# Shaping an antibody against PilZ

How can an antibody grip a surface where oily side chains lie among charged ones? Covering a hydrophobic group is usually favorable, but taking water from a charge is costly unless a partner replaces it. That is the problem posed by this site on the Pseudomonas pilus assembly protein PilZ.

Target sequence: MSATSVNSPAQLDYGLDTPTGRITRSAECRIGLEQVENDPFCFAIRVPAPLPEDLEQARTLVLRVEGRRLQGTVRHSERLEDDSLRLVVEPD

Starting antibody Fv: VH: QVQLQESGPGLVKPSETLSLTCTVSGFETIIGNWHWVRQAPGKGLEWLGVILQFEQPKYNTPFTSRLTISVDTSKNQFSLKLSSVTAADTAVYYCARLKGRTFDHWGQGTLVTVSS VL: EIVLTQSPDFQSVTPKEKVTITCRASQSVYEPPHWYQQKPDQSPKLLIKHASETESGIPSRFSGSGSGTDFTLTINSLEAEDAATYYCQQLMYGTMTFGQGTKLEIK

Here is the predicted structure of the unmutated complex.
């Protein structure tokens, strides 16, 4: 489990579709990195509330955390009971 | 413009270690789903393994004792080492990128022959 | 481990005919398999993803179908350039497997 972390500072660049076209947003926040059970080809991030604007609608993500750059397509997002957001990302 | 290119010796002696490198261009830093697949002459495709995010490898079961896949992010390269080779390891070796559950980019392949 | 068994292993075919290739999984697959074409001395080329979604740039004569354990690749009017080996591939529970391949040759 060398890939997991809790509460790490991160930079997010995320893309989403709007009625007038695709846009990109940027945010700095703290995140947790998690493995996806039964799908080792994906990773997950947990973002605590308050959430960056429109993060729940993200379709793509570039994540910079702990000196690493992770990039991929958001496969699934889920708001958790503590109002955090979990994004499952398939890497590019 | 993602491009993959395999390199390494084309001839390896039995019992020695087969060593190949895949160089990736058109990508800022290689992280994620980078795979090795091989094909023995006249045979089908055989998945060998992957280097996952955070440099965690996963290997196809028959190869777990002999296979090492690693990454050098400073050179945008990932590598394959297969120890204790025999003639059965003679094959064309491909590196490939997995995206959307499919292999969308392949190297051109390099033939490695295991022979005395 | 999921084993993908293709049928037939080999088929000699006439241009303009309909060709059907099957791929059977040893157990039900949650993610539908994908199909690749490989011509001699070339890398594999993606044809069909998720059992039935034709990849961009692939001729409309290629189609895929199926669910559960049984999947089919169809070439509705075979062209000479379709002589190749065809592979199905699945990725489930972190494992990757290919079918053994189906080789098509022109009569």
């Amino acid at each position: 489990m060398s890939a997991t972390s809790v509460n790490s500072p991160a930079q997010l660049d995320y893309g989403l579709d709007t009625p007038t076209g695709r846009i990109t947003r940027s945010a700095e926040c703290r995140i947790g990195l998690e493995q996806v059970e039964n799908d080792p080809f994906c990773f997950a991030i947990r973002v605590p509330a308050p959430l960056p604007e429109d993060l729940e609608q993200a379709r793509t993500l570039v994540l910079r955390v702990e000196g690493r750059r992770l990039q991929g397509t958001v496969r699934h997002s889920e708001r958790l009971e503590d109002d955090s957001l979990r994004l499952v990302v398939e890497p590019d | 413009q993602v491009q993959l290119q395999e390199s390494g010796p084309g001839l390896v002696k039995p019992s020695e270690t087969l060593s190949l490198t895949c160089t990736v261009s058109g990508f800022e830093t290689i992280i994620g789903n980078w795979h090795w697949v091989r094909q023995a002459p006249g045979k089908g495709l055989e998945w060998l393994g992957v280097i996952l995010q955070f440099e965690q490898p996963k290997y196809n079961t028959p190869f777990t004792s002999r296979l090492t896949i690693s990454v050098d992010t400073s050179k945008n390269q990932f590598s394959l080492k297969l120890s204790s080779v025999t003639a059965a390891d003679t094959a064309v070796y491909y590196c490939a990128r997995l995206k959307g559950r499919t292999f969308d980019h392949w190297g051109q392949g390099t033939l490695v022959t295991v022979s005395s | 481990e999921i084993v993908l068994t293709q049928s037939p292993d080999f088929q000699s075919v006439t241009p303009k005919e309909k060709v059907t290739i099957t791929c059977r999984a040893s157990q039900s697959v949650y993610e539908p398999p994908h199909w690749y074409q490989q011509k001699p001395d070339q890398s594999p080329k993606l044809l069909i993803k998720h059992a039935s979604e034709t990849e961009s740039g692939i001729p409309s004569r290629f189609s895929g179908s199926g669910s559960g354990t049984d999947f089919t690749l169809t070439i509705n009017s075979l062209e000479a350039e379709d002589a190749a080996t065809y592979y199905c591939q699945q990725l489930m529970y972190g494992t990757m497997t290919f079918g053994q391949g189906t080789k098509l040759e022109i009569k």

All structures and binding effects described here are computed predictions rather than measurements. Numbering is sequential along each chain, not by an antibody scheme. Binder residues are marked heavy or light, and unmarked residues belong to the target. Each trial makes several swaps in the parent, the best design so far.

## Trial 1

Q: Heavy Leu52 rests on Pro40 and Phe41, heavy Arg97 grazes Asp92, and the backbone of heavy Gly100 hydrogen-bonds to Glu90. Hypothetically, would heavy L52N+R97L+G100E make binding worse or better?

A: Worse, by prediction, so the parent stays. No reliable pose emerges. Lost hydrophobic contact and a new acid near Glu90 are plausible causes.

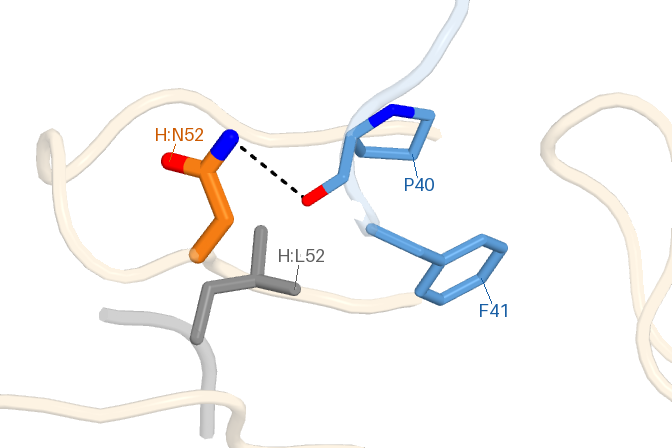
Heavy L52N beside Pro40 and Phe41, with the old side chain gray, the new one orange and target residues blue. Only one of the repeated predictions is pictured each time, with dashes for its possible hydrogen bonds; only those that persist from model to model count as bonds in the text.

## Trial 2

Q: Heavy His35 and heavy Leu98 touch Phe41, while heavy Glu28 has no lasting contact. Is the binder improved by heavy E28W+H35V+L98T?

A: It appears not; predicted binding worsens. The variant cannot be placed with confidence, but shortening two side chains around Phe41 may leave that ring poorly enclosed.

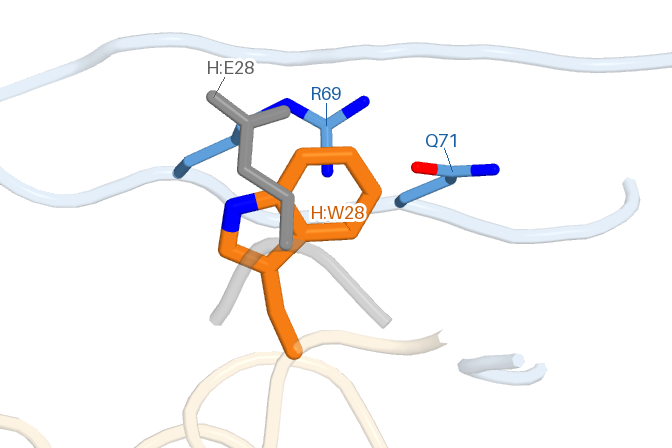
Heavy E28W, overlaid on the parent's pose, near Arg69 and Gln71.

## Trial 3

Q: Heavy Gln53 lies against Phe43, and light Met96 makes no steady contact. With heavy Q53L + light M96F, would the complex be more or less stable?

A: More stable, as modelled, and this becomes the parent. Heavy Leu53 meets Cys42, Phe43 and Pro91, while light Phe96 reaches Phe41. Both plausibly bury more nonpolar surface, though contacts also change elsewhere, including a new hydrogen bond from heavy Lys99 to Thr73.

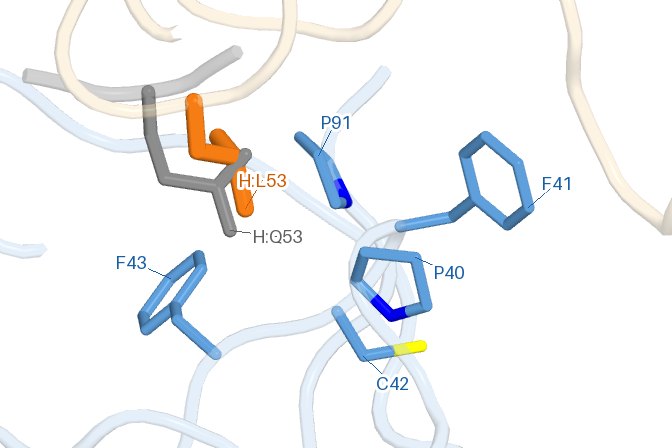
Heavy Q53L with Cys42, Phe43 and Pro91.

## Trial 4

Q: Heavy Phe54 touches Ala3 and Leu33. Heavy Lys99 hydrogen-bonds to Thr73, contacts Glu90 and forms a salt bridge with Asp92. Should heavy F54L+K99N be considered a gain-of-binding variant?

A: No, it is predicted to lose binding badly, and its pose is uncertain. Removing a positive charge from beside two acids may hurt, but the swaps cannot be separated.

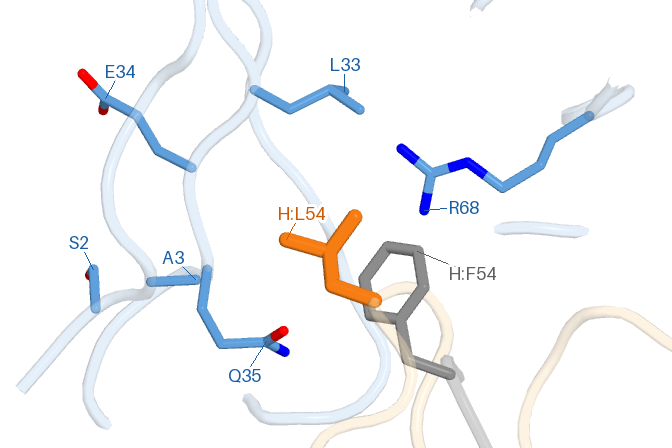
Heavy F54L with Ala3, Leu33 and Gln35.

## Trial 5

Q: Heavy Glu28 pairs with the charge of Arg69, heavy Ile31 touches Leu70, and heavy Phe54 meets Ala3 and Leu33. In which direction does heavy E28F+I31D+F54L push binding?

A: Steeply downward in the prediction, with no dependable pose. Giving up a salt bridge and putting an acid beside oily Leu70 could both contribute.

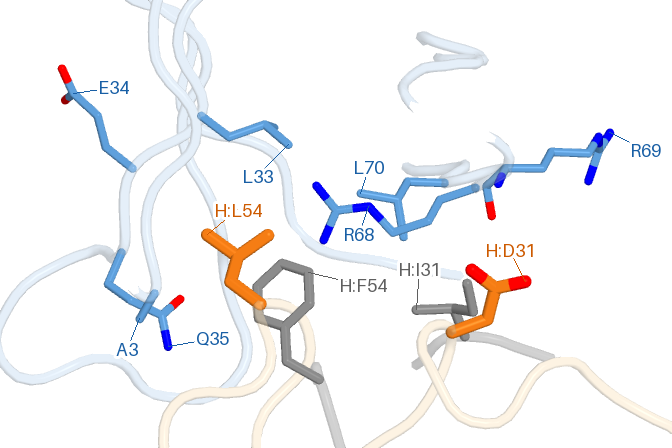
Heavy F54L+I31D with Leu33, Arg69 and Leu70.

## Trial 6

Q: Heavy Gly32 skims Pro91, heavy Leu52 covers Pro40 and Phe41, and light Phe96 also meets Phe41. What happens to binding with heavy G32Y+L52D + light F96M?

A: It is expected to go down. The pose shifts, with heavy Tyr32 against Asp92 and heavy Asp52 hydrogen-bonded to Gln35, while light Met96 has no steady partner. The new contacts probably fail to repay the packing lost on Pro40 and Phe41.

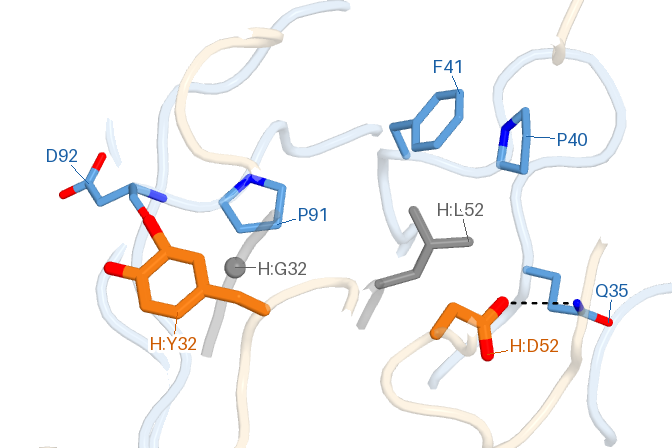
Heavy L52D+G32Y with Gln35, Pro40, Phe41 and Asp92.

## Trial 7

Q: Heavy Thr29 has no regular contact, heavy Phe54 touches Ala3 and Leu33, and heavy Lys99 engages Thr73, Glu90 and Asp92. Would heavy T29V+F54L+K99N make binding worse or better?

A: Far worse, as computed, and no trustworthy pose is found. Heavy T29V does not rescue the pair from trial 4.

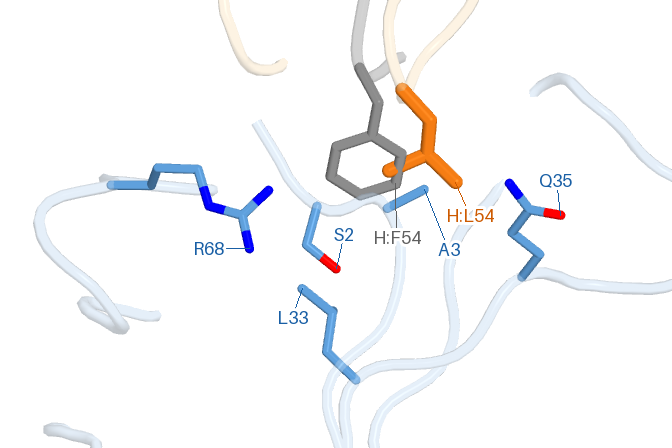
Heavy F54L, overlaid on the parent's pose, near Ala3 and Leu33.

## Trial 8

Q: Heavy Leu53 contacts Cys42, Phe43 and Pro91, heavy Phe54 meets Ala3 and Leu33, and heavy Leu98 touches Phe41. Is the binder improved by heavy L53I+F54L+L98Q?

A: It appears so; predicted binding rises, giving a new parent. Heavy Ile53 fits against Phe43, Leu70 and Pro91, heavy Leu54 against Leu33, Gln35 and Phe43, and heavy Gln98 against Phe41. The adjacent aliphatic side chains may fit well together around Phe43. Heavy F54L is tolerated here, so the earlier losses seem to depend on its context.

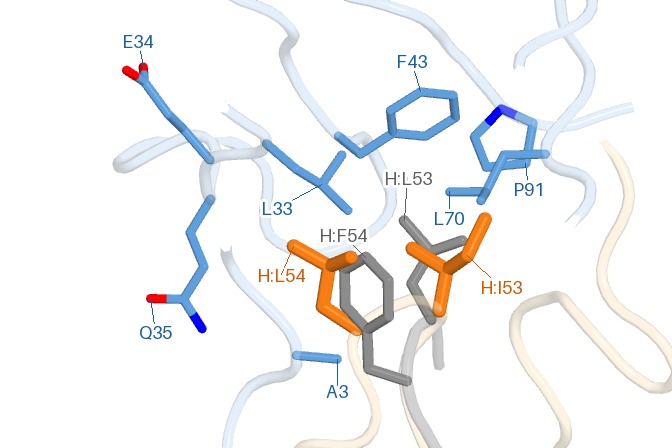
Heavy F54L+L53I with Leu33, Phe43, Leu70 and Pro91.

## Trial 9

Q: Heavy Glu28 now only brushes Arg69. Heavy Asn33 sits against Phe41 and hydrogen-bonds to its backbone, while heavy Gln56 hydrogen-bonds to Gln35. With heavy E28F+N33H+Q56R, would the complex be more or less stable?

A: Much less stable, by prediction. The pose is unresolved, but the larger replacements may disrupt both hydrogen bonds, which need precise spacing.

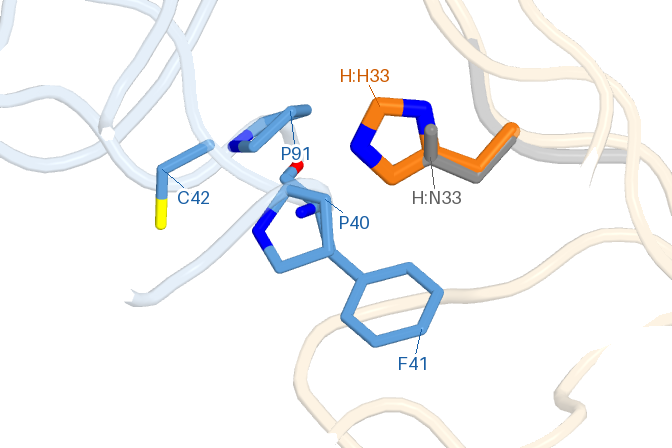
Heavy N33H, overlaid on the parent's pose, near Pro40, Phe41 and Cys42.

## Trial 10

Q: Heavy Ile31 rests on Leu70, heavy Gly100 grazes Glu90, and light Gly94 just reaches Phe41. Should heavy I31V+G100K + light G94N count as a gain-of-binding variant?

A: Yes, it gains predicted binding and becomes the parent. Heavy Val31 touches Arg69 and Leu70, heavy Lys100 forms a salt bridge with Glu90, and light Asn94 meets Pro40 and Phe41. Side chains replacing the glycines probably add useful contact, and charge pairing would also fit the loss with heavy G100E in trial 1.

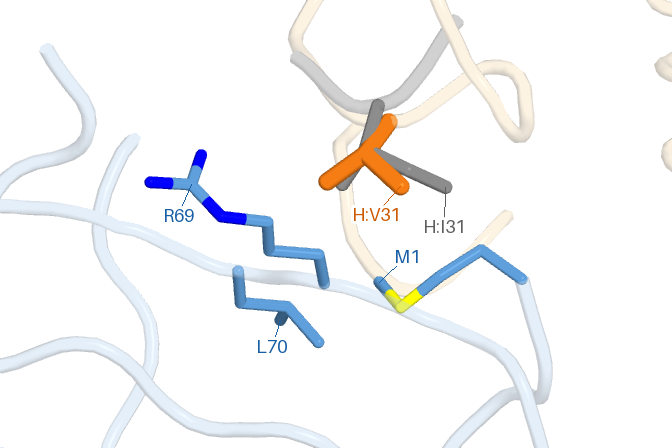
Heavy I31V with Met1, Arg69 and Leu70.

## Trial 11

Q: Heavy Val31 contacts Arg69 and Leu70, heavy Glu55 brushes Met1, Ser2 and Ala3, and light Leu91 touches Phe41. In which direction does heavy V31P+E55L + light L91F push binding?

A: Downward, as modelled. Heavy Pro31 meets Arg68 and Leu70, heavy Leu55 touches Ala3, and light Phe91 stays on Phe41. However, heavy Asn33 loses its packing and hydrogen bond with Phe41, perhaps because proline alters the loop or the added ring crowds the site.

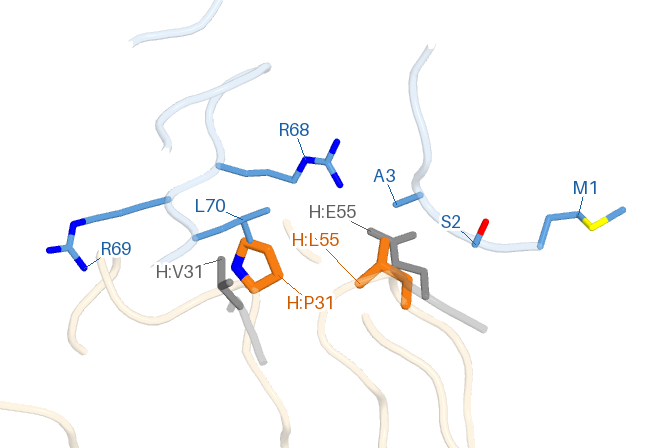
Heavy V31P+E55L with Ala3, Arg68 and Leu70.

## Trial 12

Q: Heavy Ile53 touches Phe43, Leu70 and Pro91. Heavy Leu54 spans Leu33, Glu34, Gln35 and Phe43, and light Asn94 meets Pro40 and Phe41. What happens to binding with heavy I53M+L54W + light N94W?

A: It is predicted to fall sharply. Heavy Trp54 adds Ala3, but heavy Met53 loses Pro91, light Trp94 loses Pro40, and heavy Asn33 gives up its hydrogen bond. The bulky rings may prevent a close fit.

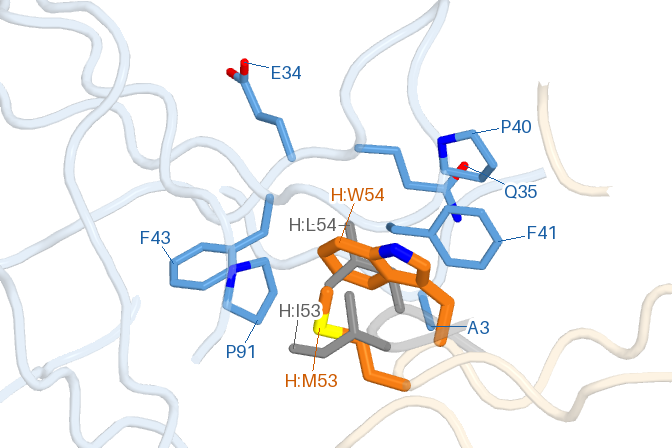
Heavy L54W+I53M with Ala3, Gln35, Phe43 and Pro91.

## Trial 13

Q: Heavy Leu54 lies along Leu33, Glu34, Gln35 and Phe43, heavy Glu55 skims the target's N-terminus, and light Asn94 touches Pro40 and Phe41. Would heavy L54F+E55V + light N94F make binding worse or better?

A: Far worse, by prediction. Heavy Phe54 adds Ala3, light Phe94 adds Asp39, and heavy Val55 grazes Met1. Yet heavy Ile53 comes away from Phe43 and Leu70, suggesting that the rings gain peripheral contact at the expense of central packing.

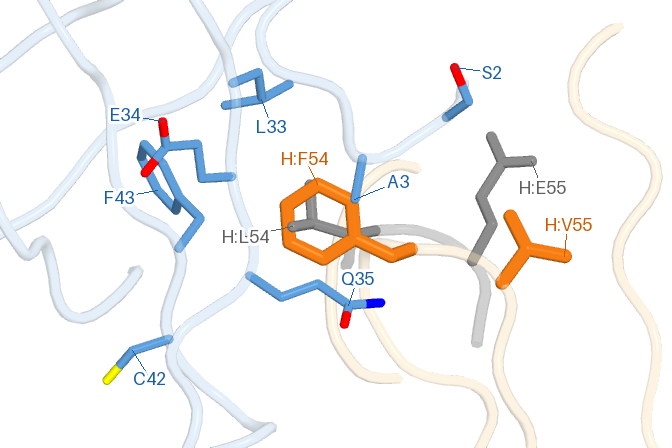
Heavy L54F+E55V with Ala3, Leu33 and Phe43.

## Trial 14

Q: Heavy Val31 meets Arg69 and Leu70, heavy Leu54 covers Leu33 through Gln35 and Phe43, and heavy Lys58 touches Pro40. Is the binder improved by heavy V31I+L54H+K58L?

A: It appears not; computed binding weakens. Heavy Ile31 contacts Arg68 and Leu70, and heavy Leu58 contacts Pro40 and Phe41. Heavy His54 keeps Gln35 and Phe43 and hydrogen-bonds to the Glu34 backbone, which may not compensate for leaving hydrophobic Leu33.

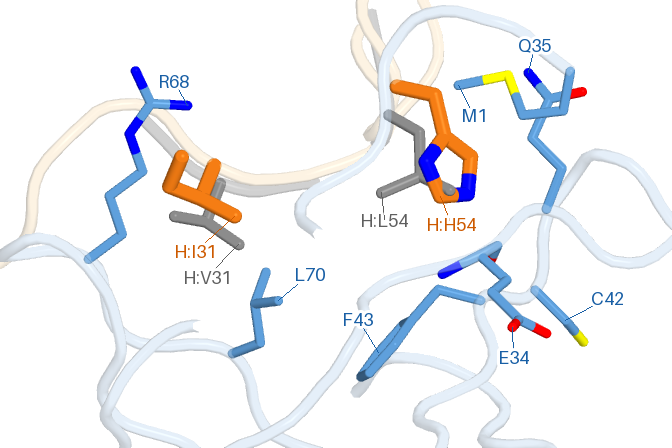
Heavy L54H+V31I with Glu34, Phe43, Arg68 and Leu70.

## Trial 15

Q: Heavy Lys58 rests on Pro40, while heavy Gln98 and light Leu91 touch Phe41. With heavy K58V+Q98F + light L91K, would the complex be more or less stable?

A: Much less stable, as modelled. Heavy Val58 makes no lasting contact. Heavy Phe98 and light Lys91 both reach Phe41, but light Asn94 leaves it and the heavy Asn33 hydrogen bond disappears. Extra bulk and a partly buried charge probably suit this ring's surroundings poorly.

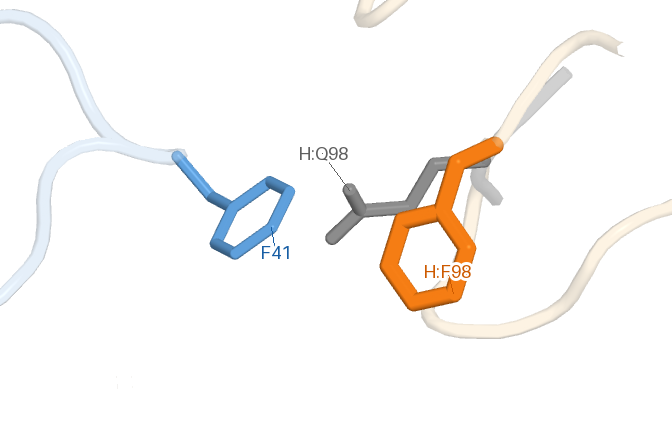
Heavy Q98F with Phe41.

## Trial 16

Q: Heavy Leu52 covers Pro40 and Phe41, while light Tyr30 and light Ala51 have no steady contacts. Should heavy L52A + light Y30N+A51T be considered a gain-of-binding variant?

A: Yes, it is predicted to gain binding, and it becomes the parent. Heavy Ala52 keeps Pro40 and heavy Val50 now meets Phe41, although heavy Arg101 loses its salt bridge with Asp39. The smaller side chain may let Phe41 settle in. Neither light swap gains a contact, but indirect effects remain possible.

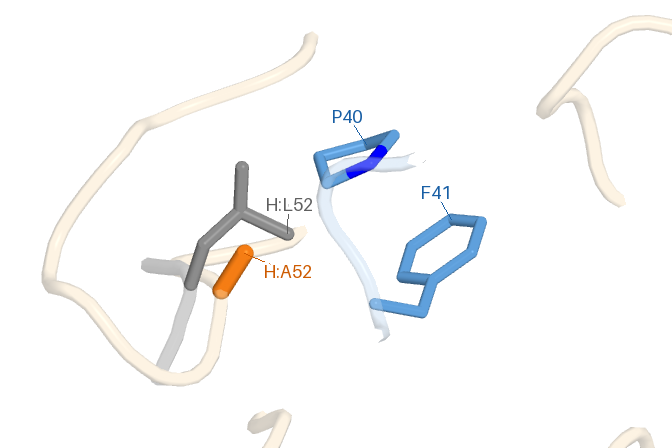
Heavy L52A with Pro40 and Phe41.

## Trial 17

Q: Heavy Thr29 brushes Gly67, Arg68 and Arg69, heavy Ala52 touches Pro40, and heavy Lys99 now only grazes Asp92. In which direction does heavy T29V+A52L+K99N push binding?

A: Strongly downward in the prediction. Heavy Val29 has no steady contact, heavy Asn99 still grazes Asp92, and heavy Leu52 regains Phe41 while heavy Asn33 loses hold of it. Earlier parents accommodated this leucine, so crowding alone is an incomplete explanation. The lost positive charge may also matter.

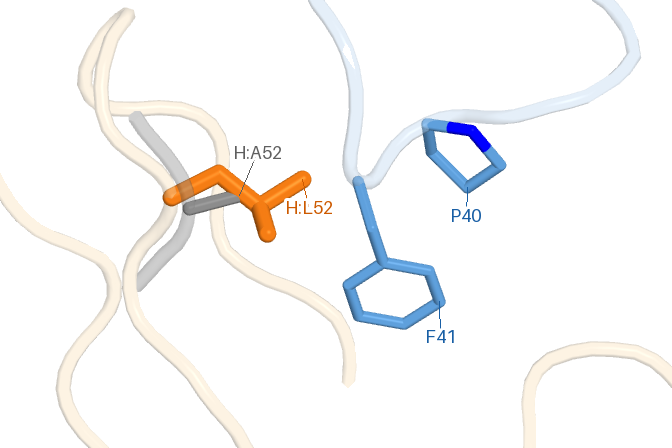
Heavy A52L with Pro40 and Phe41.

## The resulting design

The best design comes from trial 16 and is predicted to bind far better than the start, with a confidently modelled interface. It carries heavy I31V+L52A+Q53I+F54L+L98Q+G100K and light Y30N+A51T+G94N+M96F.

Final sequence: VH: QVQLQESGPGLVKPSETLSLTCTVSGFETIVGNWHWVRQAPGKGLEWLGVIAILEQPKYNTPFTSRLTISVDTSKNQFSLKLSSVTAADTAVYYCARQKKRTFDHWGQGTLVTVSS VL: EIVLTQSPDFQSVTPKEKVTITCRASQSVNEPPHWYQQKPDQSPKLLIKHTSETESGIPSRFSGSGSGTDFTLTINSLEAEDAATYYCQQLMYNTFTFGQGTKLEIK

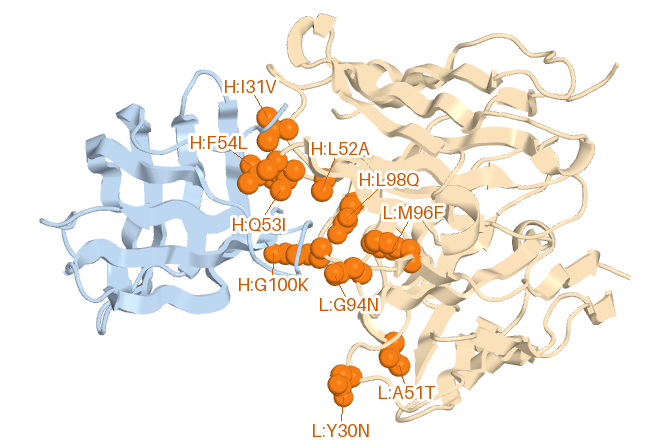
The whole final complex, with the target pale blue, the binder pale orange and side chains that differ from the start as orange spheres.

## What this target wants from a binder

Because swaps always come in groups, preferences at single positions are inferences. The predictions favor a snug enclosure for Phe41, built from heavy Asn33, heavy Val50, heavy Gln98, light Leu91, light Asn94 and light Phe96, with small, nonpolar heavy Ala52 against Pro40. The hydrogen bond from heavy Asn33 to the Phe41 backbone looks especially valuable, since every variant seen to lose it fares worse.

They also favor medium-sized aliphatic side chains on the patch formed by Leu33, Phe43, Leu70 and Pro91, supplied by heavy Val31, heavy Ile53 and heavy Leu54. Near acidic Glu90 and Asp92, they favor lysine at heavy positions 99 and 100.

The predictions argue against acids at heavy 31, 52 or 100, asparagine at heavy 99, and a charge at light 91. Once the interface is closely packed, they also disfavor large rings at heavy 54 and 98 or light 91 and 94, where a side chain can keep or extend its own contacts while others lose theirs.